# Shaping a nanobody against flagellar FliJ

Target, the flagellar FliJ protein from Bacillaceae: MGRTIDEKIDENLREFKRYQVKLRQIADDDIVTRINVLAEQLVFIGRLASIFSELNKQLYAYRKQVHTEAYLAAKKHKNAMAEKAVIQIRHEEAEAYGNARKWNTAFITTREEINALKYKFKINEADGSNYTNY

Starting binder, a nanobody (VHH): QVQLQESGGGLVQPGGSLRLSCAASGSTDDIWAMGWYRQAPGKQRELVAAILTGGYTNYADSVKGRFTISRDNAKNTVYLQMNSLKPEDTAVYYCTARDLNRPPPYWGQGTQVTVSS

Modelled complex:
Amino acid sequence: MGRTIDEKIDENLREFKRYQVKLRQIADDDIVTRINVLAEQLVFIGRLASIFSELNKQLYAYRKQVHTEAYLAAKKHKNAMAEKAVIQIRHEEAEAYGNARKWNTAFITTREEINALKYKFKINEADGSNYTNY
Amino acid sequence: QVQLQESGGGLVQPGGSLRLSCAASGSTDDIWAMGWYRQAPGKQRELVAAILTGGYTNYADSVKGRFTISRDNAKNTVYLQMNSLKPEDTAVYYCTARDLNRPPPYWGQGTQVTVSS
């Protein structure tokens, strides 16, 4: 079977959700397991951010090309014809932009959560309280 | 790395129909758009139709209502159903595929469509 970009996106979304389930099952005081699972999930978050960022850039370039082609082809109402030609591309472009921002933010916030957990683990280790949180 | 295999061209009378097919193979999981361009002798290559991720379609004004682009994701194949063909539709039709990993699209070898009495 040939795999498409839509199927690639769906596969990474399923993996992201699978890790969301794993995270809910980890005991609150099991800091090391939580860090490891978040780090694994970050791979899929990063892939989604990258896919939508590149798609947004490709749609922008494609929109400019289609706009110019429509402008040059029209005999009259050239600006209106060019804008008409790209309405739906603009919608797809906006969707890709929004998704790119969404997943990039998720990447950043997940990294900060990992950093906070690493710091918590270091404090617990220094206090000799490896199996208790304060 | 993406290869495009076109089929379905030929000779047809005005008012007739043809269906072009383009199968993509190789590293296809980053293809976000597939479509068709055409070039008639002495003319510049022009967009005919494209289908993008999410199923969005785009058509040249000259073919709207007569041509339909569709995609079979299971076969990684795009189709161009061309109805109500006119002599002006005579051209070499090229399949294209746009990949996230390279700026220029992949191009097929082209298939001749001739609409003539």

The site comprised the target's N-terminal segment, Met1 to Ile9, and helical surfaces spanning Ile51 to Ala73 and Lys84 to Ala96. Numbering is sequential along each chain and follows no antibody scheme. Every structure, gain and loss described here was computed, not measured. Each round altered the incumbent, the best design so far.

## Round 1

The binder received phenylalanine in place of Asp29 and arginine in place of Asp30, both in CDR1. These aspartates had formed salt bridges with target Arg3 and Lys8, respectively. Following the substitutions, it was predicted to bind far less tightly, and the starting design stayed.

No reliable pose emerged. Removing both acids and setting a positive charge near target Lys8 probably spoiled the charge match.

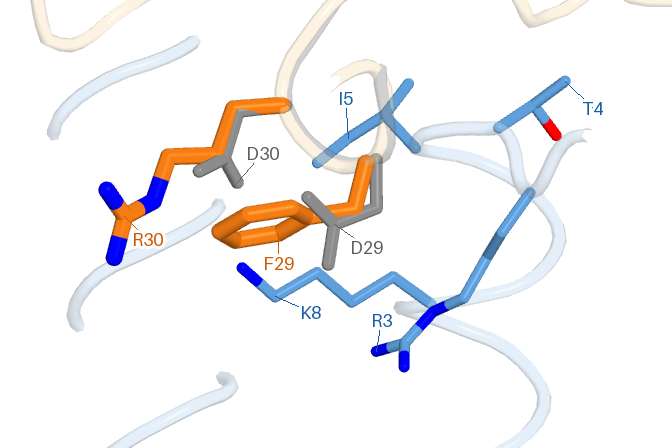
Phe29 and Arg30 overlaid on the earlier pose near target Arg3 and Lys8, with old side chains gray, new ones orange and target residues blue. Dashes in these pictures mark polar contacts in a single prediction; the text goes by what most predictions agree on, which may be fewer bonds.

## Round 2

CDR3 received tyrosine in place of Asp99, which had only grazed target Gln58. The substitution gave a severely compromised predicted affinity and was dropped.

The binder could not be placed with confidence. So faint a contact does not explain the loss; perhaps the aspartate supported the loop's shape.

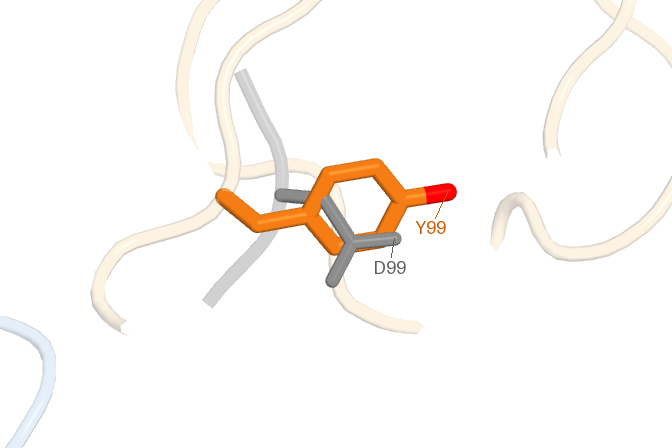
Tyrosine in place of Asp99, overlaid on the earlier pose.

## Round 3

CDR2 took tyrosine in place of Thr53 and isoleucine in place of Tyr56. Thr53 had hydrogen-bonded to target Asp6 and touched target Leu55, while Tyr56 had rested against target Glu92. The computed verdict was an improved binder, which became the incumbent.

Tyr53 gave up the hydrogen bond but lay against target Ile5, Leu55 and Leu59, and Ile56 kept the Glu92 contact. The ring plausibly covered this hydrophobic patch better, although neither substitution was tested alone.

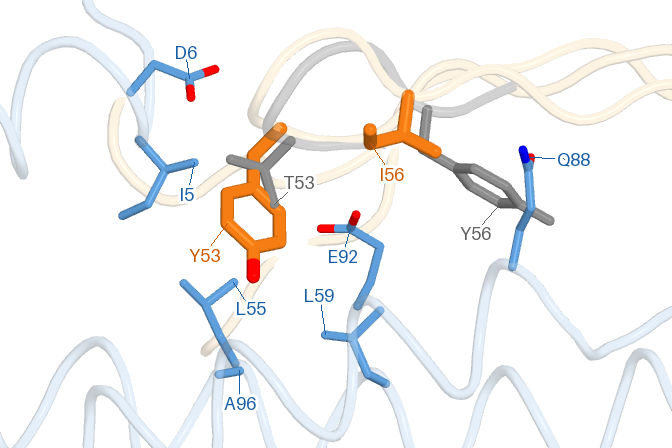
Tyr53 and Ile56 with target Ile5, Asp6, Leu55, Leu59 and Glu92.

## Round 4

Next came proline in place of Thr28 in CDR1 and histidine in place of Ile56. Thr28 had hydrogen-bonded to the backbone of target Arg3, and Ile56 had touched target Glu92. With these changes, the binder was expected to bind less tightly, so the incumbent remained.

Pro28 met target Gly2, and His56 added hydrogen bonds to target Gln88 and Glu92. Losing threonine's hydroxyl or constraining CDR1 may have outweighed those additions.

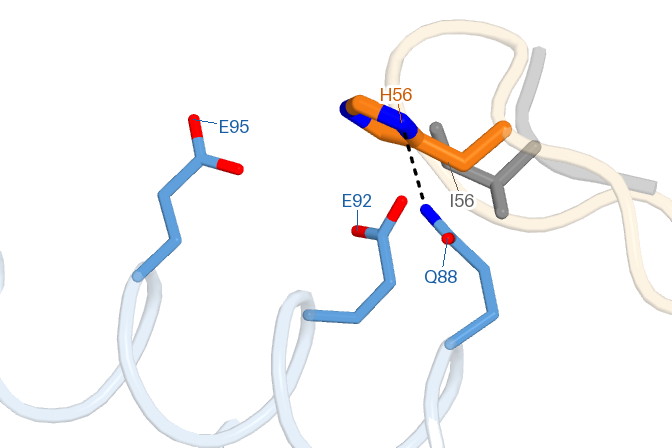
Histidine in place of Ile56, with target Gln88, Glu92 and Glu95.

## Round 5

This variant carried lysine in place of Ile56, beside target Glu92, and threonine in place of Pro103, a CDR3 residue without lasting target contact. Together they gave an improved predicted affinity, and both were kept.

Lys56 formed salt bridges with target Glu92 and Glu95, whereas Thr103 merely brushed target Gln58 and Ala61. Charge pairing seemed the likelier cause, though removing proline could also have helped.

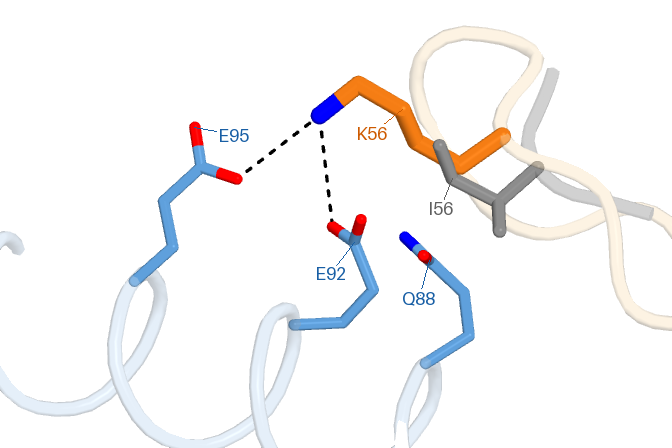
Lysine in place of Ile56, with target Gln88, Glu92 and Glu95.

## Round 6

The substitutions were glutamate in place of Asp29 and lysine in place of Tyr53. In the incumbent, Asp29 made backbone hydrogen bonds with target Arg3 and Ile5 and touched target Lys8; Tyr53 leaned on target Leu55. The modelled verdict was a greatly impaired binder, which was discarded.

The pose shifted, and neither new residue held a contact. Lysine probably suited the hydrophobic patch poorly, and the longer acid may have disturbed the backbone pairing.

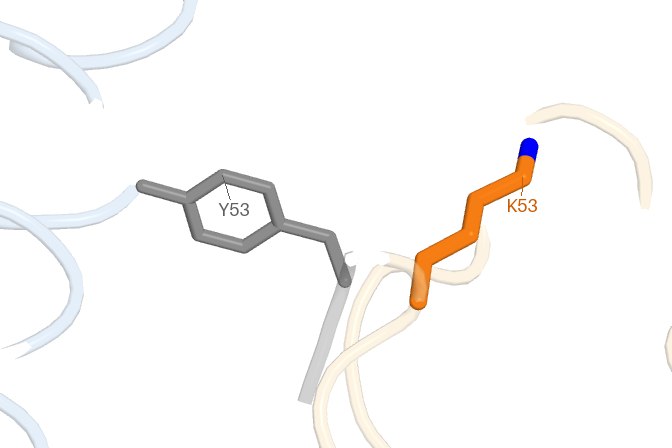
Lysine in place of Tyr53, with the old binder overlaid on the new pose.

## Round 7

The binder took serine in place of Asp29, which paired with the target's N-terminal backbone, and arginine in place of Lys56, which bridged target Glu92 and Glu95. Afterward it was predicted to bind less tightly, and neither substitution was retained.

Arg56 preserved both salt bridges and added contacts with target Gln88 and His91, but Ser29 lost the backbone hydrogen bonds. That loosening of CDR1 was the more plausible cause.

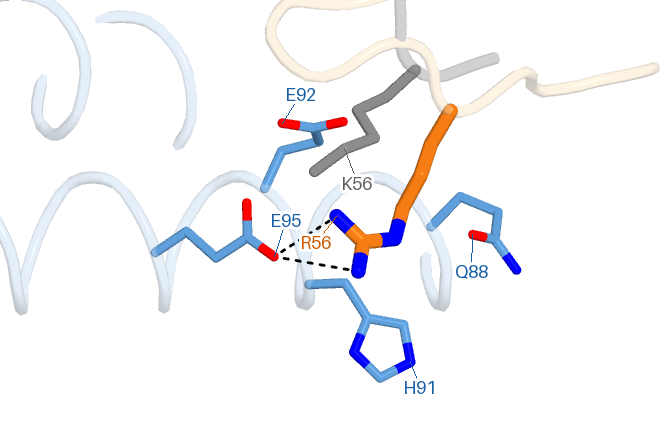
Arginine in place of Lys56, with target Gln88, His91, Glu92 and Glu95.

## Round 8

Threonine in place of Trp32 accompanied arginine in place of Lys56. From CDR1, Trp32 had nestled against target Leu55, Gln58, Leu59 and Tyr62, while Lys56 had paired with the two target glutamates. The combination gave a badly compromised computed affinity, and the incumbent stood.

No dependable pose was found. Since arginine had kept the salt bridges in round 7, suspicion fell on threonine, which is too small to cover tryptophan's footprint.

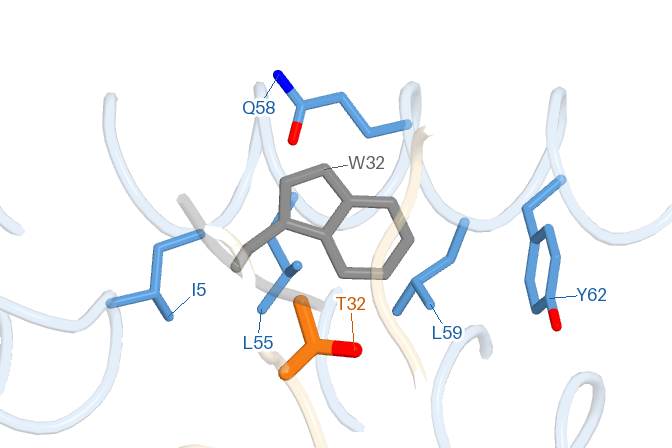
Threonine in place of Trp32, with target Ile5, Leu55, Gln58, Leu59 and Tyr62.

## Round 9

This round put tyrosine in place of Asp29, the backbone partner of target Arg3 and Ile5, and glutamate in place of Asp99, which skimmed target Gln58. The predicted verdict was a severely impaired binder, and it was set aside.

Neither replacement engaged the target steadily. Both positions had featured in earlier losses, so either might have needed aspartate's particular geometry.

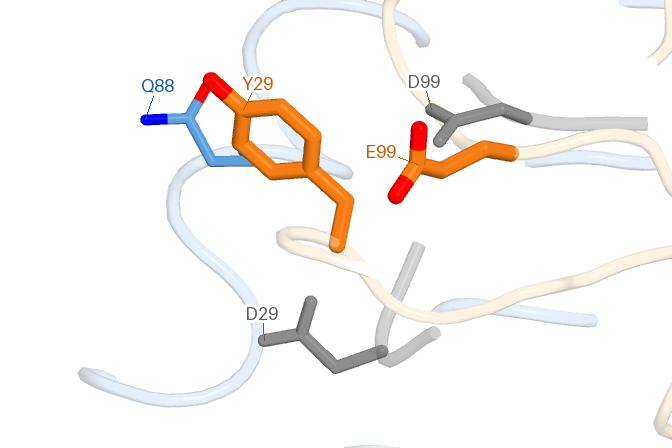
Tyr29 and Glu99, with target Gln88 and the old binder overlaid on the new pose.

## Round 10

CDR2 received threonine in place of Tyr53, which touched target Leu55, and serine in place of Gly55, which had no persistent target contact. So altered, the binder was expected to bind less tightly, and the incumbent was kept.

Thr53 touched target Ile5 and Leu55, while Ser55 found no steady partner. Binder Asp29 lost its backbone bond to target Ile5 and its contact with target Lys8, suggesting that changes in CDR2 could unsettle CDR1.

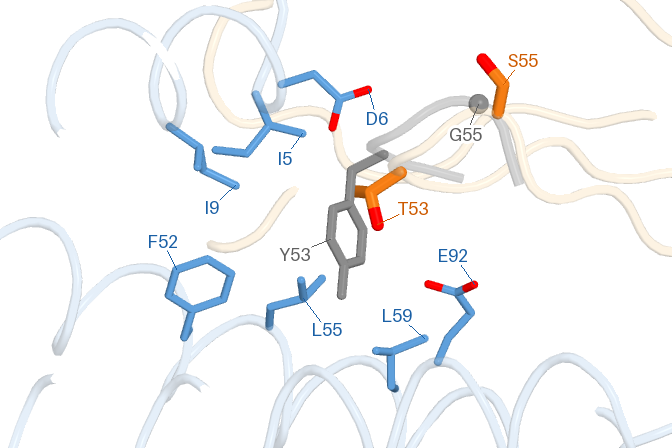
Thr53 and Ser55 with target Ile5, Asp6, Leu55, Leu59 and Glu92.

## Round 11

The variant had glutamine in place of Asp30 and leucine in place of Gly54. Asp30 had formed a salt bridge with target Lys8, and the Gly54 backbone had hydrogen-bonded to target Asp6. Introduced together, these gave a sharply compromised predicted affinity and were dropped.

The pose was uncertain. The missing charge, crowding of CDR2 by leucine, or both could have been responsible.

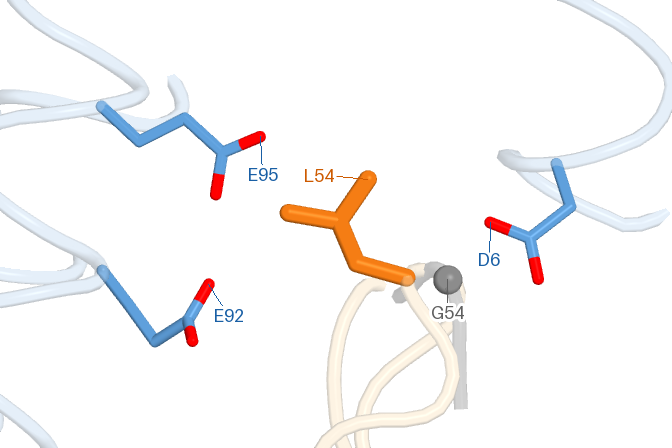
Leucine in place of Gly54, overlaid on the earlier pose with target Asp6, Glu92 and Glu95.

## Round 12

Glycine in place of Lys56 came with serine in place of Thr103. The lysine had bridged target Glu92 and Glu95; the threonine had scarcely reached target Gln58 and Ala61. The computed verdict was a greatly impaired binder, leaving the incumbent unchanged.

No convincing complex emerged. Glycine could supply neither salt bridges nor the packing shared by every other residue tried at position 56, making it the likelier cause.

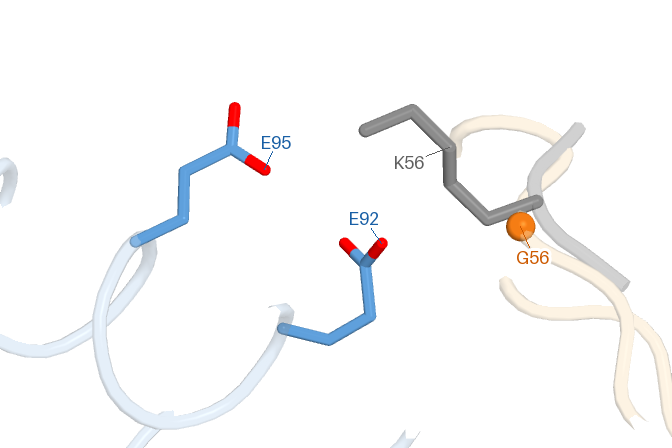
Glycine in place of Lys56, overlaid on the earlier pose with target Glu92 and Glu95.

## Round 13

The sole substitution was phenylalanine in place of Asp30, the salt-bridge partner of target Lys8. Following it, the binder was predicted to bind far less tightly, so the aspartate stayed.

The variant had no trustworthy pose. This result isolated position 30 and, alongside the arginine and glutamine variants, suggested that an acid was favored beside target Lys8.

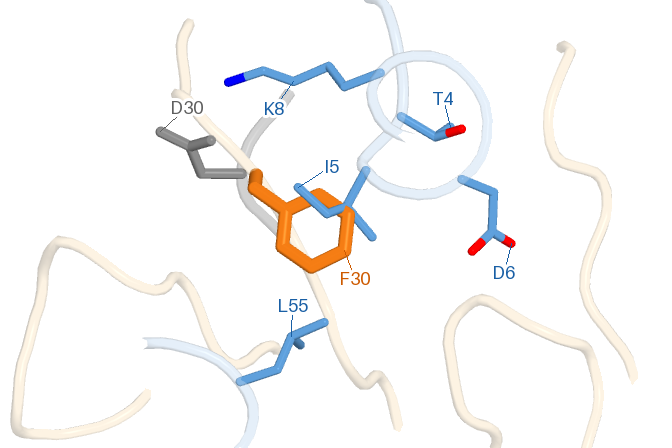
Phenylalanine in place of Asp30, overlaid on the earlier pose with target Ile5, Asp6 and Lys8.

## Round 14

CDR2 took histidine in place of Ala50, which had only lightly touched target Tyr62. The substitution gave an improved modelled affinity, and this variant became the incumbent.

His50 hydrogen-bonded to target Tyr62 and Gln88 and pressed against target Tyr62 and Ile89. The backbone of binder Thr57 also gained a hydrogen bond to target Gln88. The polar ring apparently filled space that alanine had left empty.

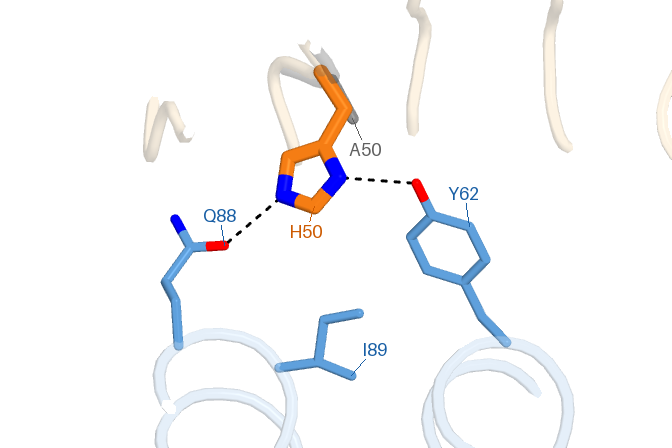
Histidine in place of Ala50, with target Tyr62, Gln88 and Ile89.

## Round 15

CDR3 received glutamate in place of Arg98 and valine in place of Leu100. Arg98 had lain against target Tyr62 and hydrogen-bonded to target Gln65; Leu100 had contacted target Ile5, Glu54, Leu55 and Gln58. The predicted verdict was a severely impaired binder, which was not adopted.

Its placement could not be resolved. Charge reversal and shorter side chains probably disrupted these contacts, but the two effects could not be separated.

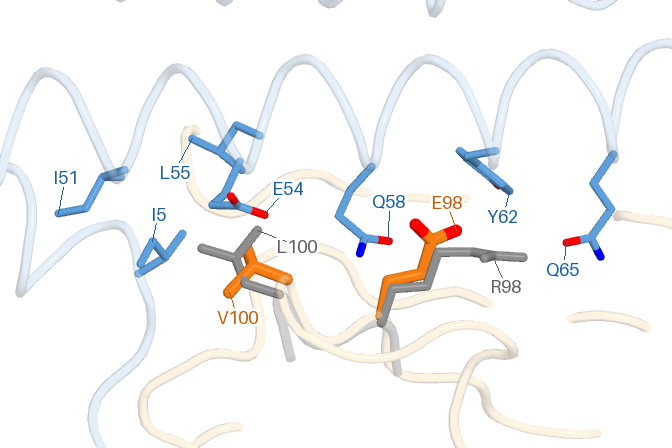
Glu98 and Val100 overlaid on the earlier pose with target Ile5, Leu55, Gln58, Tyr62 and Gln65.

## What the target wants

The best design came from round 14. It carried His50, Tyr53, Lys56 and Thr103, and was predicted to bind far better than the start, with a confidently modelled interface.

Its sequence: QVQLQESGGGLVQPGGSLRLSCAASGSTDDIWAMGWYRQAPGKQRELVAHILYGGKTNYADSVKGRFTISRDNAKNTVYLQMNSLKPEDTAVYYCTARDLNRTPPYWGQGTQVTVSS

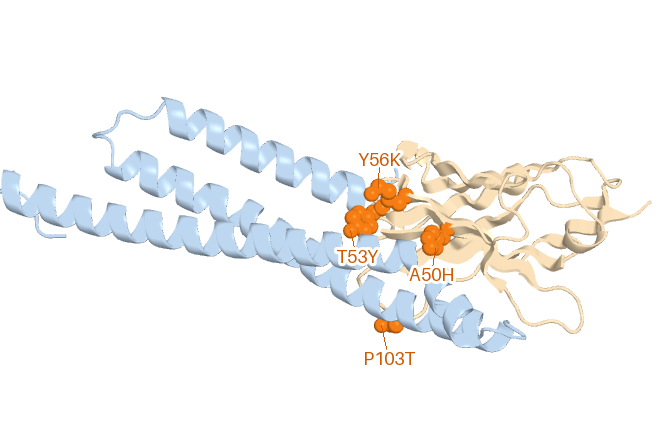
The final complex, with the target pale blue, the binder pale orange and side chains that differ from the start as orange spheres.

In CDR1, the predictions favored short acids at positions 29 and 30, facing target Arg3 and Lys8, and a large aromatic at 32 over target Leu55, Leu59 and Tyr62. In CDR2, they favored a hydrogen-bonding ring at 50 by target Tyr62 and Gln88, an aromatic at 53 against target Ile5 and Leu55, and lysine at 56 by target Glu92 and Glu95. Of the gains, only that of His50 was isolated.

They also favored retaining binder Gly54, Arg98, Leu100 and Asp99, the last despite its minimal contact. They disfavored variants that replaced the CDR1 acids, put charge on the hydrophobic patch, or cut positions 32 or 56 down to threonine or glycine, respectively, though most of that evidence came from paired substitutions.